The target is the ADP-ribose glycohydrolase OARD1.

Target sequence: IVYIKGDLFTCPGTDSLAHCISEDCHMSAGIAAIFKKKFGGVQELLNQKKKTGDVAVLQRDNRYVYYLITKNKYFHKPTYGNLQKSLEAMKLHCMNNGVTCISMPKIGCGLDRLDWNKVSTVLEEVFEDTDVSITVY

Starting minibinder sequence: GRKPSKAFVRAVVEILYQRLLREGKSKGAAEFRDSADNRLADPDFDALDFQDILDFYRKILASQ

Here is the predicted structure of the unmutated complex.
Amino acid sequence: IVYIKGDLFTCPGTDSLAHCISEDCHMSAGIAAIFKKKFGGVQELLNQKKKTGDVAVLQRDNRYVYYLITKNKYFHKPTYGNLQKSLEAMKLHCMNNGVTCISMPKIGCGLDRLDWNKVSTVLEEVFEDTDVSITVY
Amino acid sequence: GRKPSKAFVRAVVEILYQRLLREGKSKGAAEFRDSADNRLADPDFDALDFQDILDFYRKILASQ
């Protein structure tokens, strides 16, 4: 994992992106609101009907935008277990679609108040058997 | 640190739930109770989780 201080959206335009949302795709606060403004697609995400522990995906500008579904409602708290399941689903999509570079925020650590030390451990374990480069802003 | 008992927290949640109903915030009250139940199901429930419950209550109470 490589760490960069700065705005996630200055990442290379060829990097796929990832962040966490709820099944209801509420996306009204935090970085999720910025993803909604930049990429739209709320109805497209809802139509995928992804459950907690899965990932919803948009394709934008020849890269993927990953929406890790870590909780049911926007006002719930995610668990590390559901985050891990969502990350495994994302890994599978990366393997099947040739994704090698992902940029993300410190997922789950903003409004959801997960501990980055635990999240980063899960993230490293899930992707340790892959060639995927992960950059965290 | 010292964490509140789940029994105490559930009693507080019921009081606050009924207050939201009296304030005419029935949708918010339902979301508040759901949020609290979600957090209370965690065996690692702690004082920060209780603070999150109270903060959500205050947000709902302040809404139009």

All structures and binding effects described here are computed, not measured.

The first candidate makes two swaps, N38H and R39K, in the starting design, our initial parent sequence. On binder helix 2, N38 rests against target H76 and hydrogen-bonds to the backbone of target K77, while R39 sits near the like-charged target R113. With these swaps, engagement will likely be impaired. No reliable bound arrangement emerges. Histidine may fail to reproduce asparagine's hydrogen bond, though either swap could be responsible.

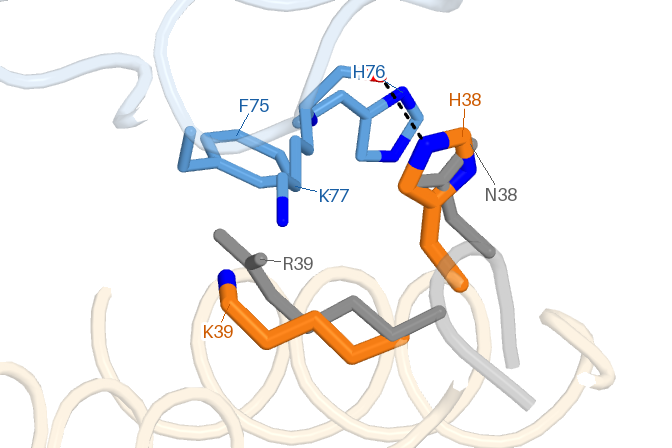
N38H and R39K are shown with old side chains in gray, new ones in orange, and target F75, H76 and K77 in blue. The close-ups each come from a single predicted structure, whose polar contacts are dashed; the text goes by what most predictions agree on, which may be fewer bonds.

Next come S35M and D52V. Binder S35 touches target F75 and hydrogen-bonds to its backbone, while D52, on helix 3, forms a salt bridge with target R113. The predicted interface is about as good as that of the parent sequence, which stays. M35 lies against F75, V52 only grazes R113, and binder R39 picks up a hydrogen bond to the F75 backbone, perhaps offsetting the lost polar contacts.

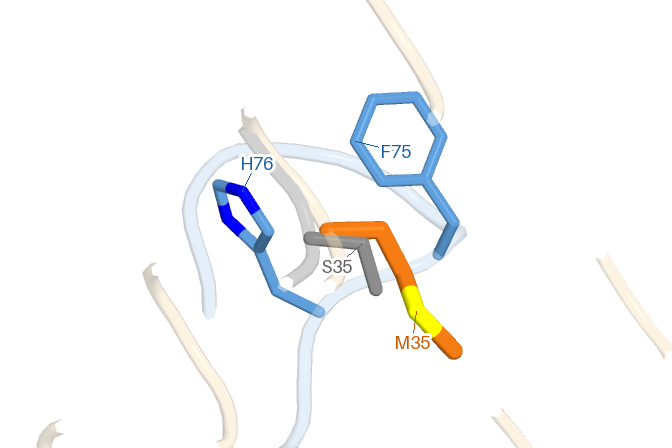
S35M is shown beside target F75 and H76.

The pair N38D and F56M changes the asparagine that holds target H76 and K77, and a helix 3 ring that leans on target F75. The predicted verdict is a large impairment. The binder has no dependable placement. Aspartate cannot donate a side-chain hydrogen bond and methionine lacks a flat ring, so either loss could matter.

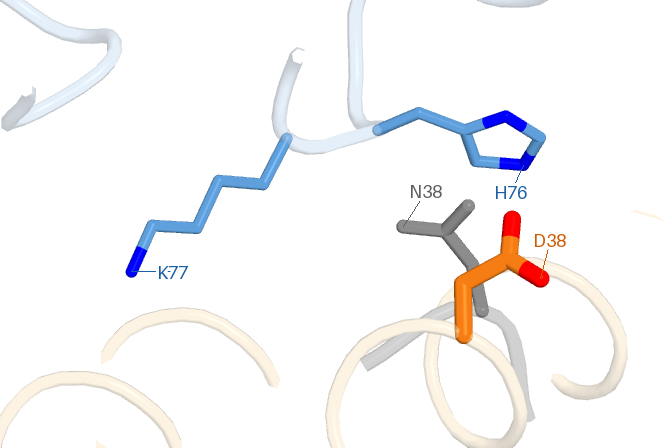
N38D is shown with target H76 and K77.

Another candidate combines N38L, at the same contact with target H76 and K77, with L48E on helix 3, where the binder's backbone hydrogen-bonds to target R113. Engagement will likely be severely impaired. Again the complex is uncertain. Leucine is close to asparagine in size but has no amide, which hints that position 38 needs polar chemistry, although L48E clouds the comparison.

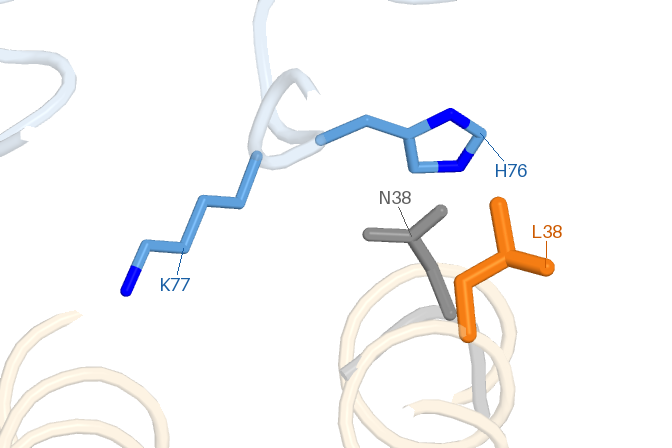
N38L is laid onto the earlier design's pose, near target H76 and K77.

The single swap E31D shortens a helix 2 side chain that hydrogen-bonds to target Y74 and touches target F75. The predicted interface is better, and this candidate becomes the parent sequence. D31 keeps the F75 contact and gives up the hydrogen bond. The contacts do not explain the gain, but that bond appears dispensable.

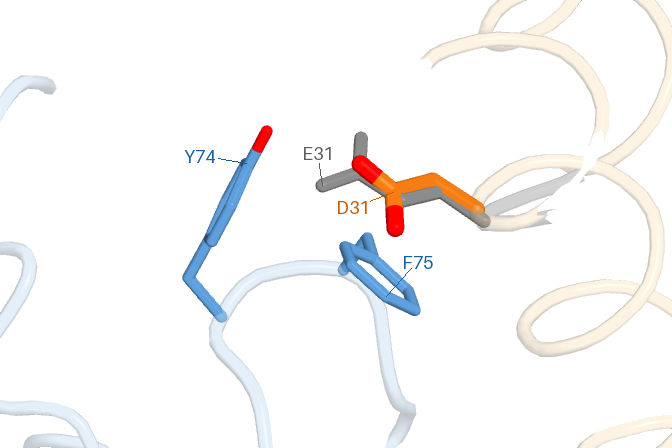
E31D is shown with target Y74 and F75.

D34E lengthens another helix 2 acid, one that sits against target F75 and hydrogen-bonds to target H76. Binding is predicted to suffer greatly. Yet E34 retains both contacts, presses against H76 and adds a salt bridge to target K73. The extra methylene may strain the fit, a reminder that more contacts need not make a better interface.

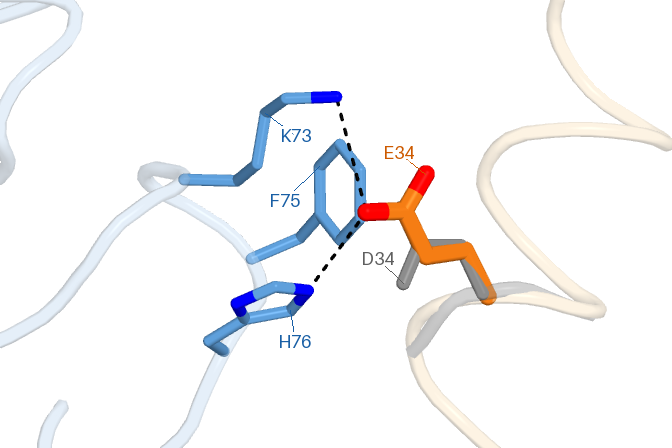
D34E is shown among target K73, F75 and H76.

D34Q puts a neutral amide in place of that same aspartate beside target F75 and H76. Engagement will likely be much weaker. No trustworthy pose results. Glutamine and glutamate differ in charge but share their added length, suggesting that the shorter reach of aspartate matters.

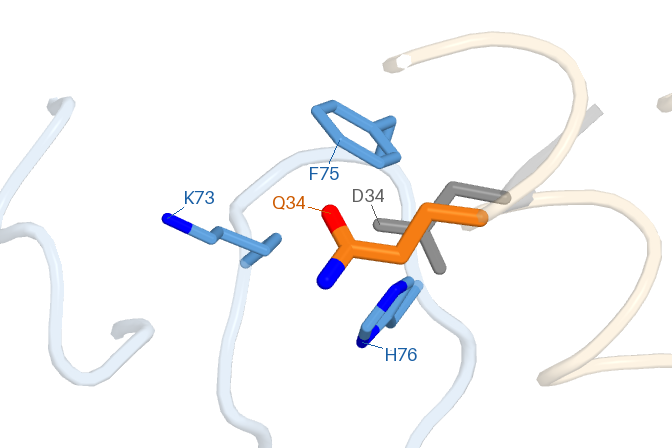
D34Q is shown among target K73, F75 and H76.

D34I and F56I replace two binder residues that touch target F75, the first also bonding to target H76. The predicted interface is far worse than that of the parent sequence. The binder's position is unresolved. Branched, nonpolar isoleucine supplies neither aspartate's hydrogen bond nor phenylalanine's broad face, and either shortcoming might be the cause.

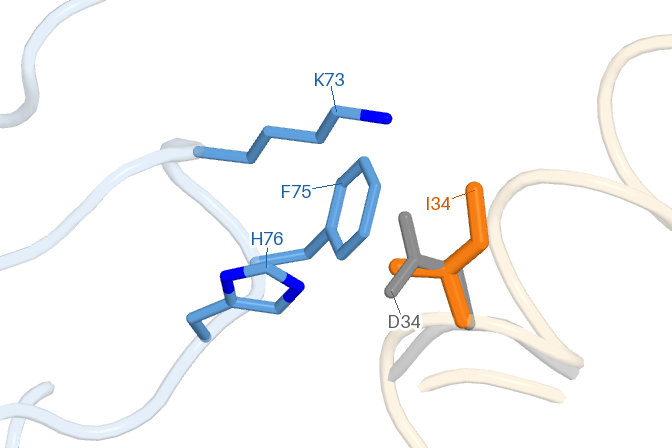
D34I is laid onto the earlier design's pose, near target K73, F75 and H76.

The next candidate pairs S35M with R39Y. Binder S35 hydrogen-bonds to the backbone of target F75, while R39 now only brushes target F75, H76 and K77. The predicted verdict is improvement, and both swaps join E31D in the parent sequence. M35 rests on F75 without the hydrogen bond, and Y39 settles against H76 and K77. Tyrosine plausibly adds packing while removing a positive charge near a basic surface, although its contribution is not isolated.

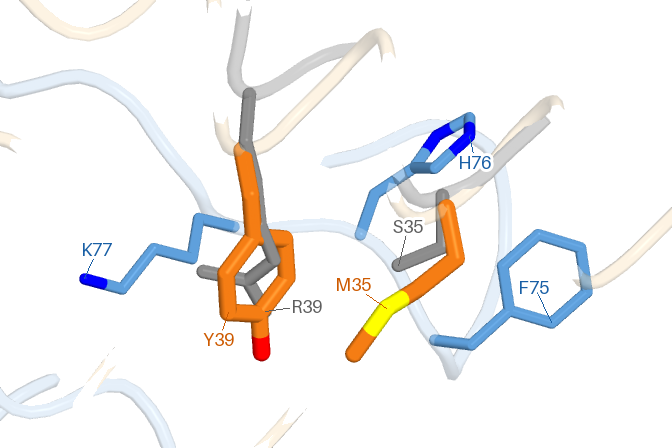
R39Y and S35M are shown against target F75, H76 and K77.

D34E, L48R and D52F arrive together. Binder D34 now bridges to target K73 as well as contacting F75 and H76, while the L48 backbone and the D52 carboxylate both hold target R113. Engagement will likely be greatly impaired. No convincing complex forms. D34E was already costly alone, and adding an arginine while removing an acid near R113 may bring repulsion too.

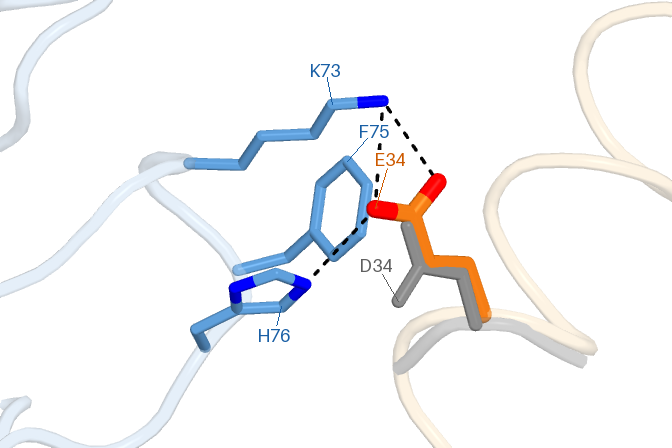
D34E is shown with target K73, F75 and H76.

N38T and D52W alter the binder's link to target H76 and K77 and one of its salt bridges to target R113. The predicted interface falls far below that of the parent sequence. T38 still bonds to the K77 backbone, and W52 lies against target L111 and R113. Binder D42, D44 and D46 gain contacts with target K77, K118 and R113, respectively, while binder Y39 leaves H76. The swaps may shift the binder into a poorer fit, but the contacts give no clear explanation.

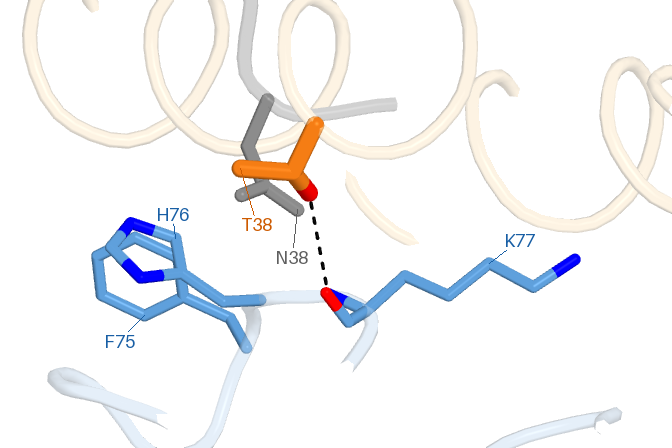
N38T is shown with target F75, H76 and K77.

D31V places a nonpolar side chain where the binder's aspartate touches target F75. Binding is predicted to worsen. V31 still meets F75, but binder D34 no longer lies snugly against target H76. Since aspartate also outperforms glutamate here, the position may prefer a short polar residue, even beside an aromatic ring.

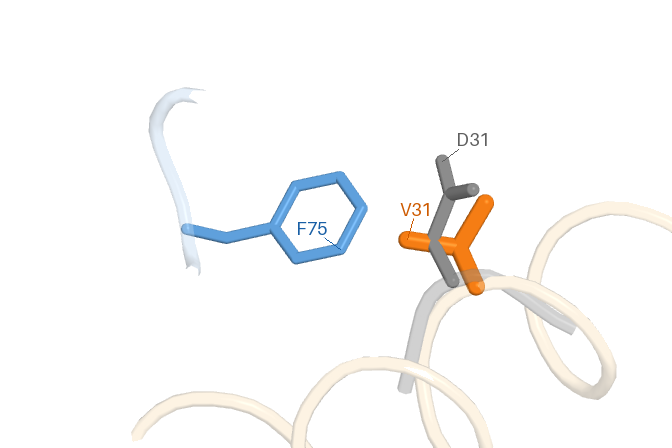
D31V is shown beside target F75.

L48E and D52V both concern target R113, which hydrogen-bonds to the binder's L48 backbone and pairs with D52. Engagement will likely be preserved, so the parent sequence stays. V52 scarcely reaches R113, but binder E48 and D46 form salt bridges to it, and binder D44 pairs with target K118. It seems that several acidic positions can serve this arginine.

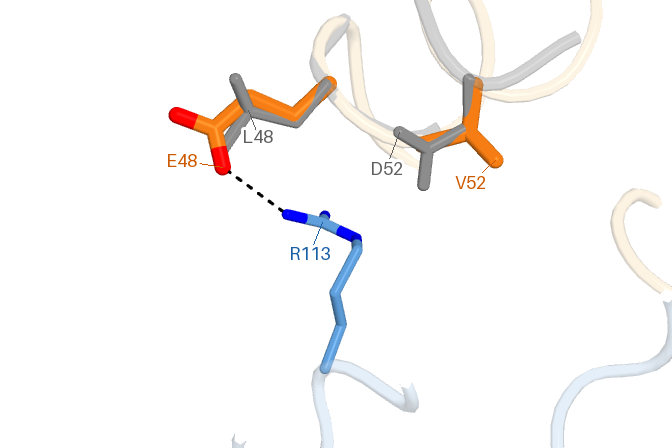
L48E and D52V are shown around target R113.

M35G and L48R change the binder methionine lying on target F75 and the leucine whose backbone holds target R113. The predicted interface is far poorer than that of the parent sequence. No pose can be trusted. Glycine removes packing and tends to loosen helices, while arginine may repel R113, so both are suspects.

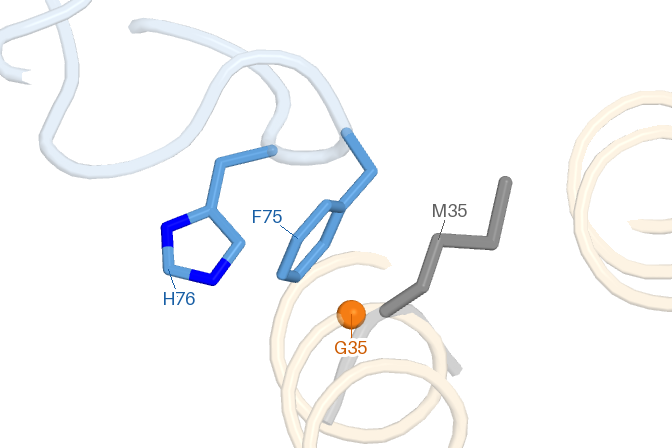
M35G is shown with target F75 and H76.

D34E returns with M35A, changing the binder aspartate that contacts target K73, F75 and H76, and its neighbor on F75. The predicted verdict is a large impairment. E34 keeps the salt bridge and hydrogen bond, and A35 still touches F75, but neither E34 nor binder Y39 packs against H76. Given its earlier showing, D34E could account for this without alanine.

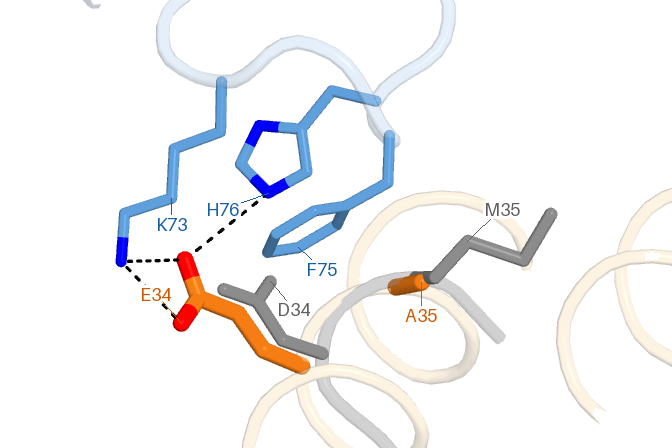
D34E and M35A are shown with target K73, F75 and H76.

Another candidate carries I15L in helix 1, F32L in helix 2 and D44E in a loop. None of the old residues touches the target consistently. Engagement will likely be enhanced, and all three swaps enter the parent sequence. The new residues make no lasting contact either, so contacts cannot explain the gain. A change in the binder's own packing is one possibility.

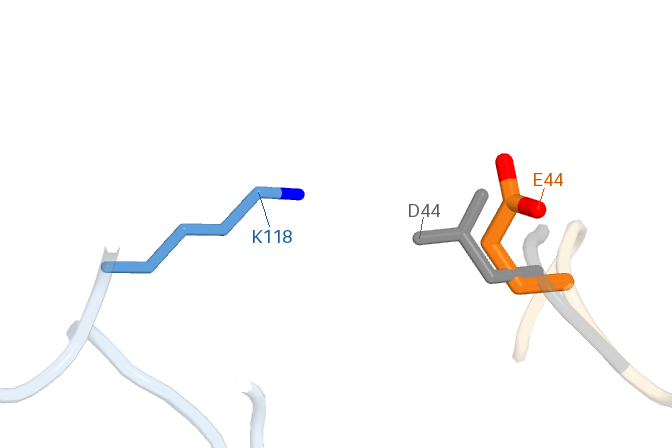
D44E is shown with target K118.

D31E, M35S and Y39R restore the starting residues where binder D31 and M35 touch target F75 and Y39 covers target H76 and K77. The predicted interface is far worse than that of the parent sequence. E31 still touches F75, and S35 and R39 both hydrogen-bond to its backbone, but R39 again approaches the positive target R113. Those bonds apparently cannot make up for the altered packing and charge.

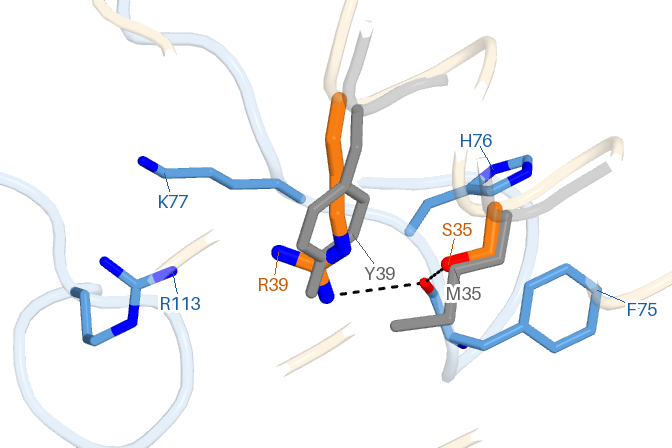
Y39R and M35S are shown with target F75, H76, K77 and R113.

D31K, M35E and D52Y replace two binder contacts with target F75 and a salt bridge to target R113. Binding is predicted to deteriorate sharply. The bound arrangement is uncertain. Lysine brings positive charge toward a basic loop, and glutamate puts a charge where methionine met a ring. Either could hurt, as could the bulky tyrosine.

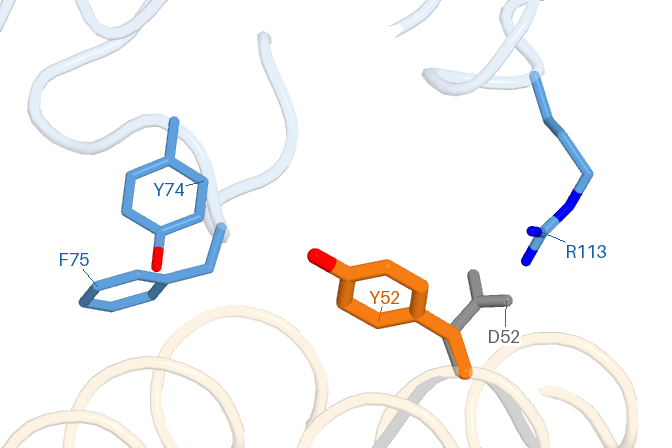
D52Y is laid onto the earlier design's pose, near target Y74, F75 and R113.

P4V and D52V change a binder loop proline with no stable target contact and the aspartate paired with target R113. Engagement will likely be enhanced, and both swaps are kept. V4 makes no regular contact, V52 only skims R113, and binder E44 gains a salt bridge to target K118. That bridge may help, but neither swap can take sole credit, and D52V has previously appeared only in pairs that made little difference.

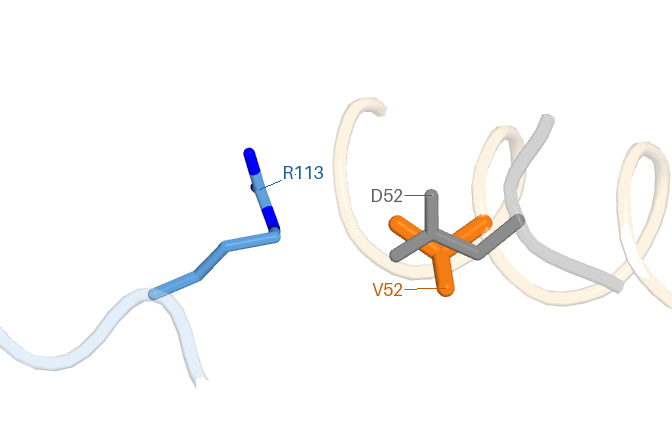
D52V is shown beside target R113.

This last candidate is the best overall, with a confidently modelled interface and predicted binding far better than at the start. It carries P4V, I15L, E31D, F32L, S35M, R39Y, D44E and D52V.

Final sequence: GRKVSKAFVRAVVELLYQRLLREGKSKGAADLRDMADNYLADPEFDALDFQVILDFYRKILASQ

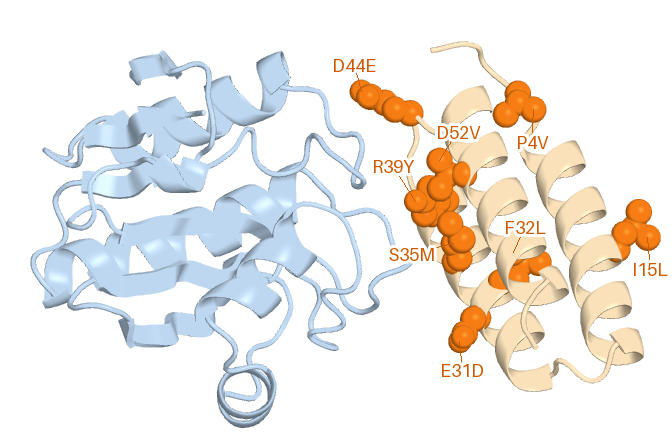
The whole final complex shows the target in pale blue and the binder in pale orange, with side chains that differ from the start as orange spheres.

The predictions favor a binder that fits closely around the target loop from K73 to K77. Target F75 is best surrounded by a short aspartate at binder position 31, a methionine at 35 and an aromatic ring at 56, which also meets target Y74. Binder D34 has strong support, reaching target K73 and H76 with just enough length. An asparagine at 38 for the K77 backbone and a tyrosine at 39 for packing against H76 and K77 are also favored, although positions 35, 38, 39 and 56 were only changed alongside others.

Around this core, the predictions favor acids facing basic residues: binder D49, which was never varied, pairs with target K77 and R113, and binder E44 with target K118. Binder L48 rests against R113, and position 52 can give up its salt bridge for a small valine. They disfavor lengthening D34 or putting valine at 31 and, less certainly, replacing N38 or F56, shrinking M35, placing a large ring at 52, or adding positive charge opposite this already basic surface.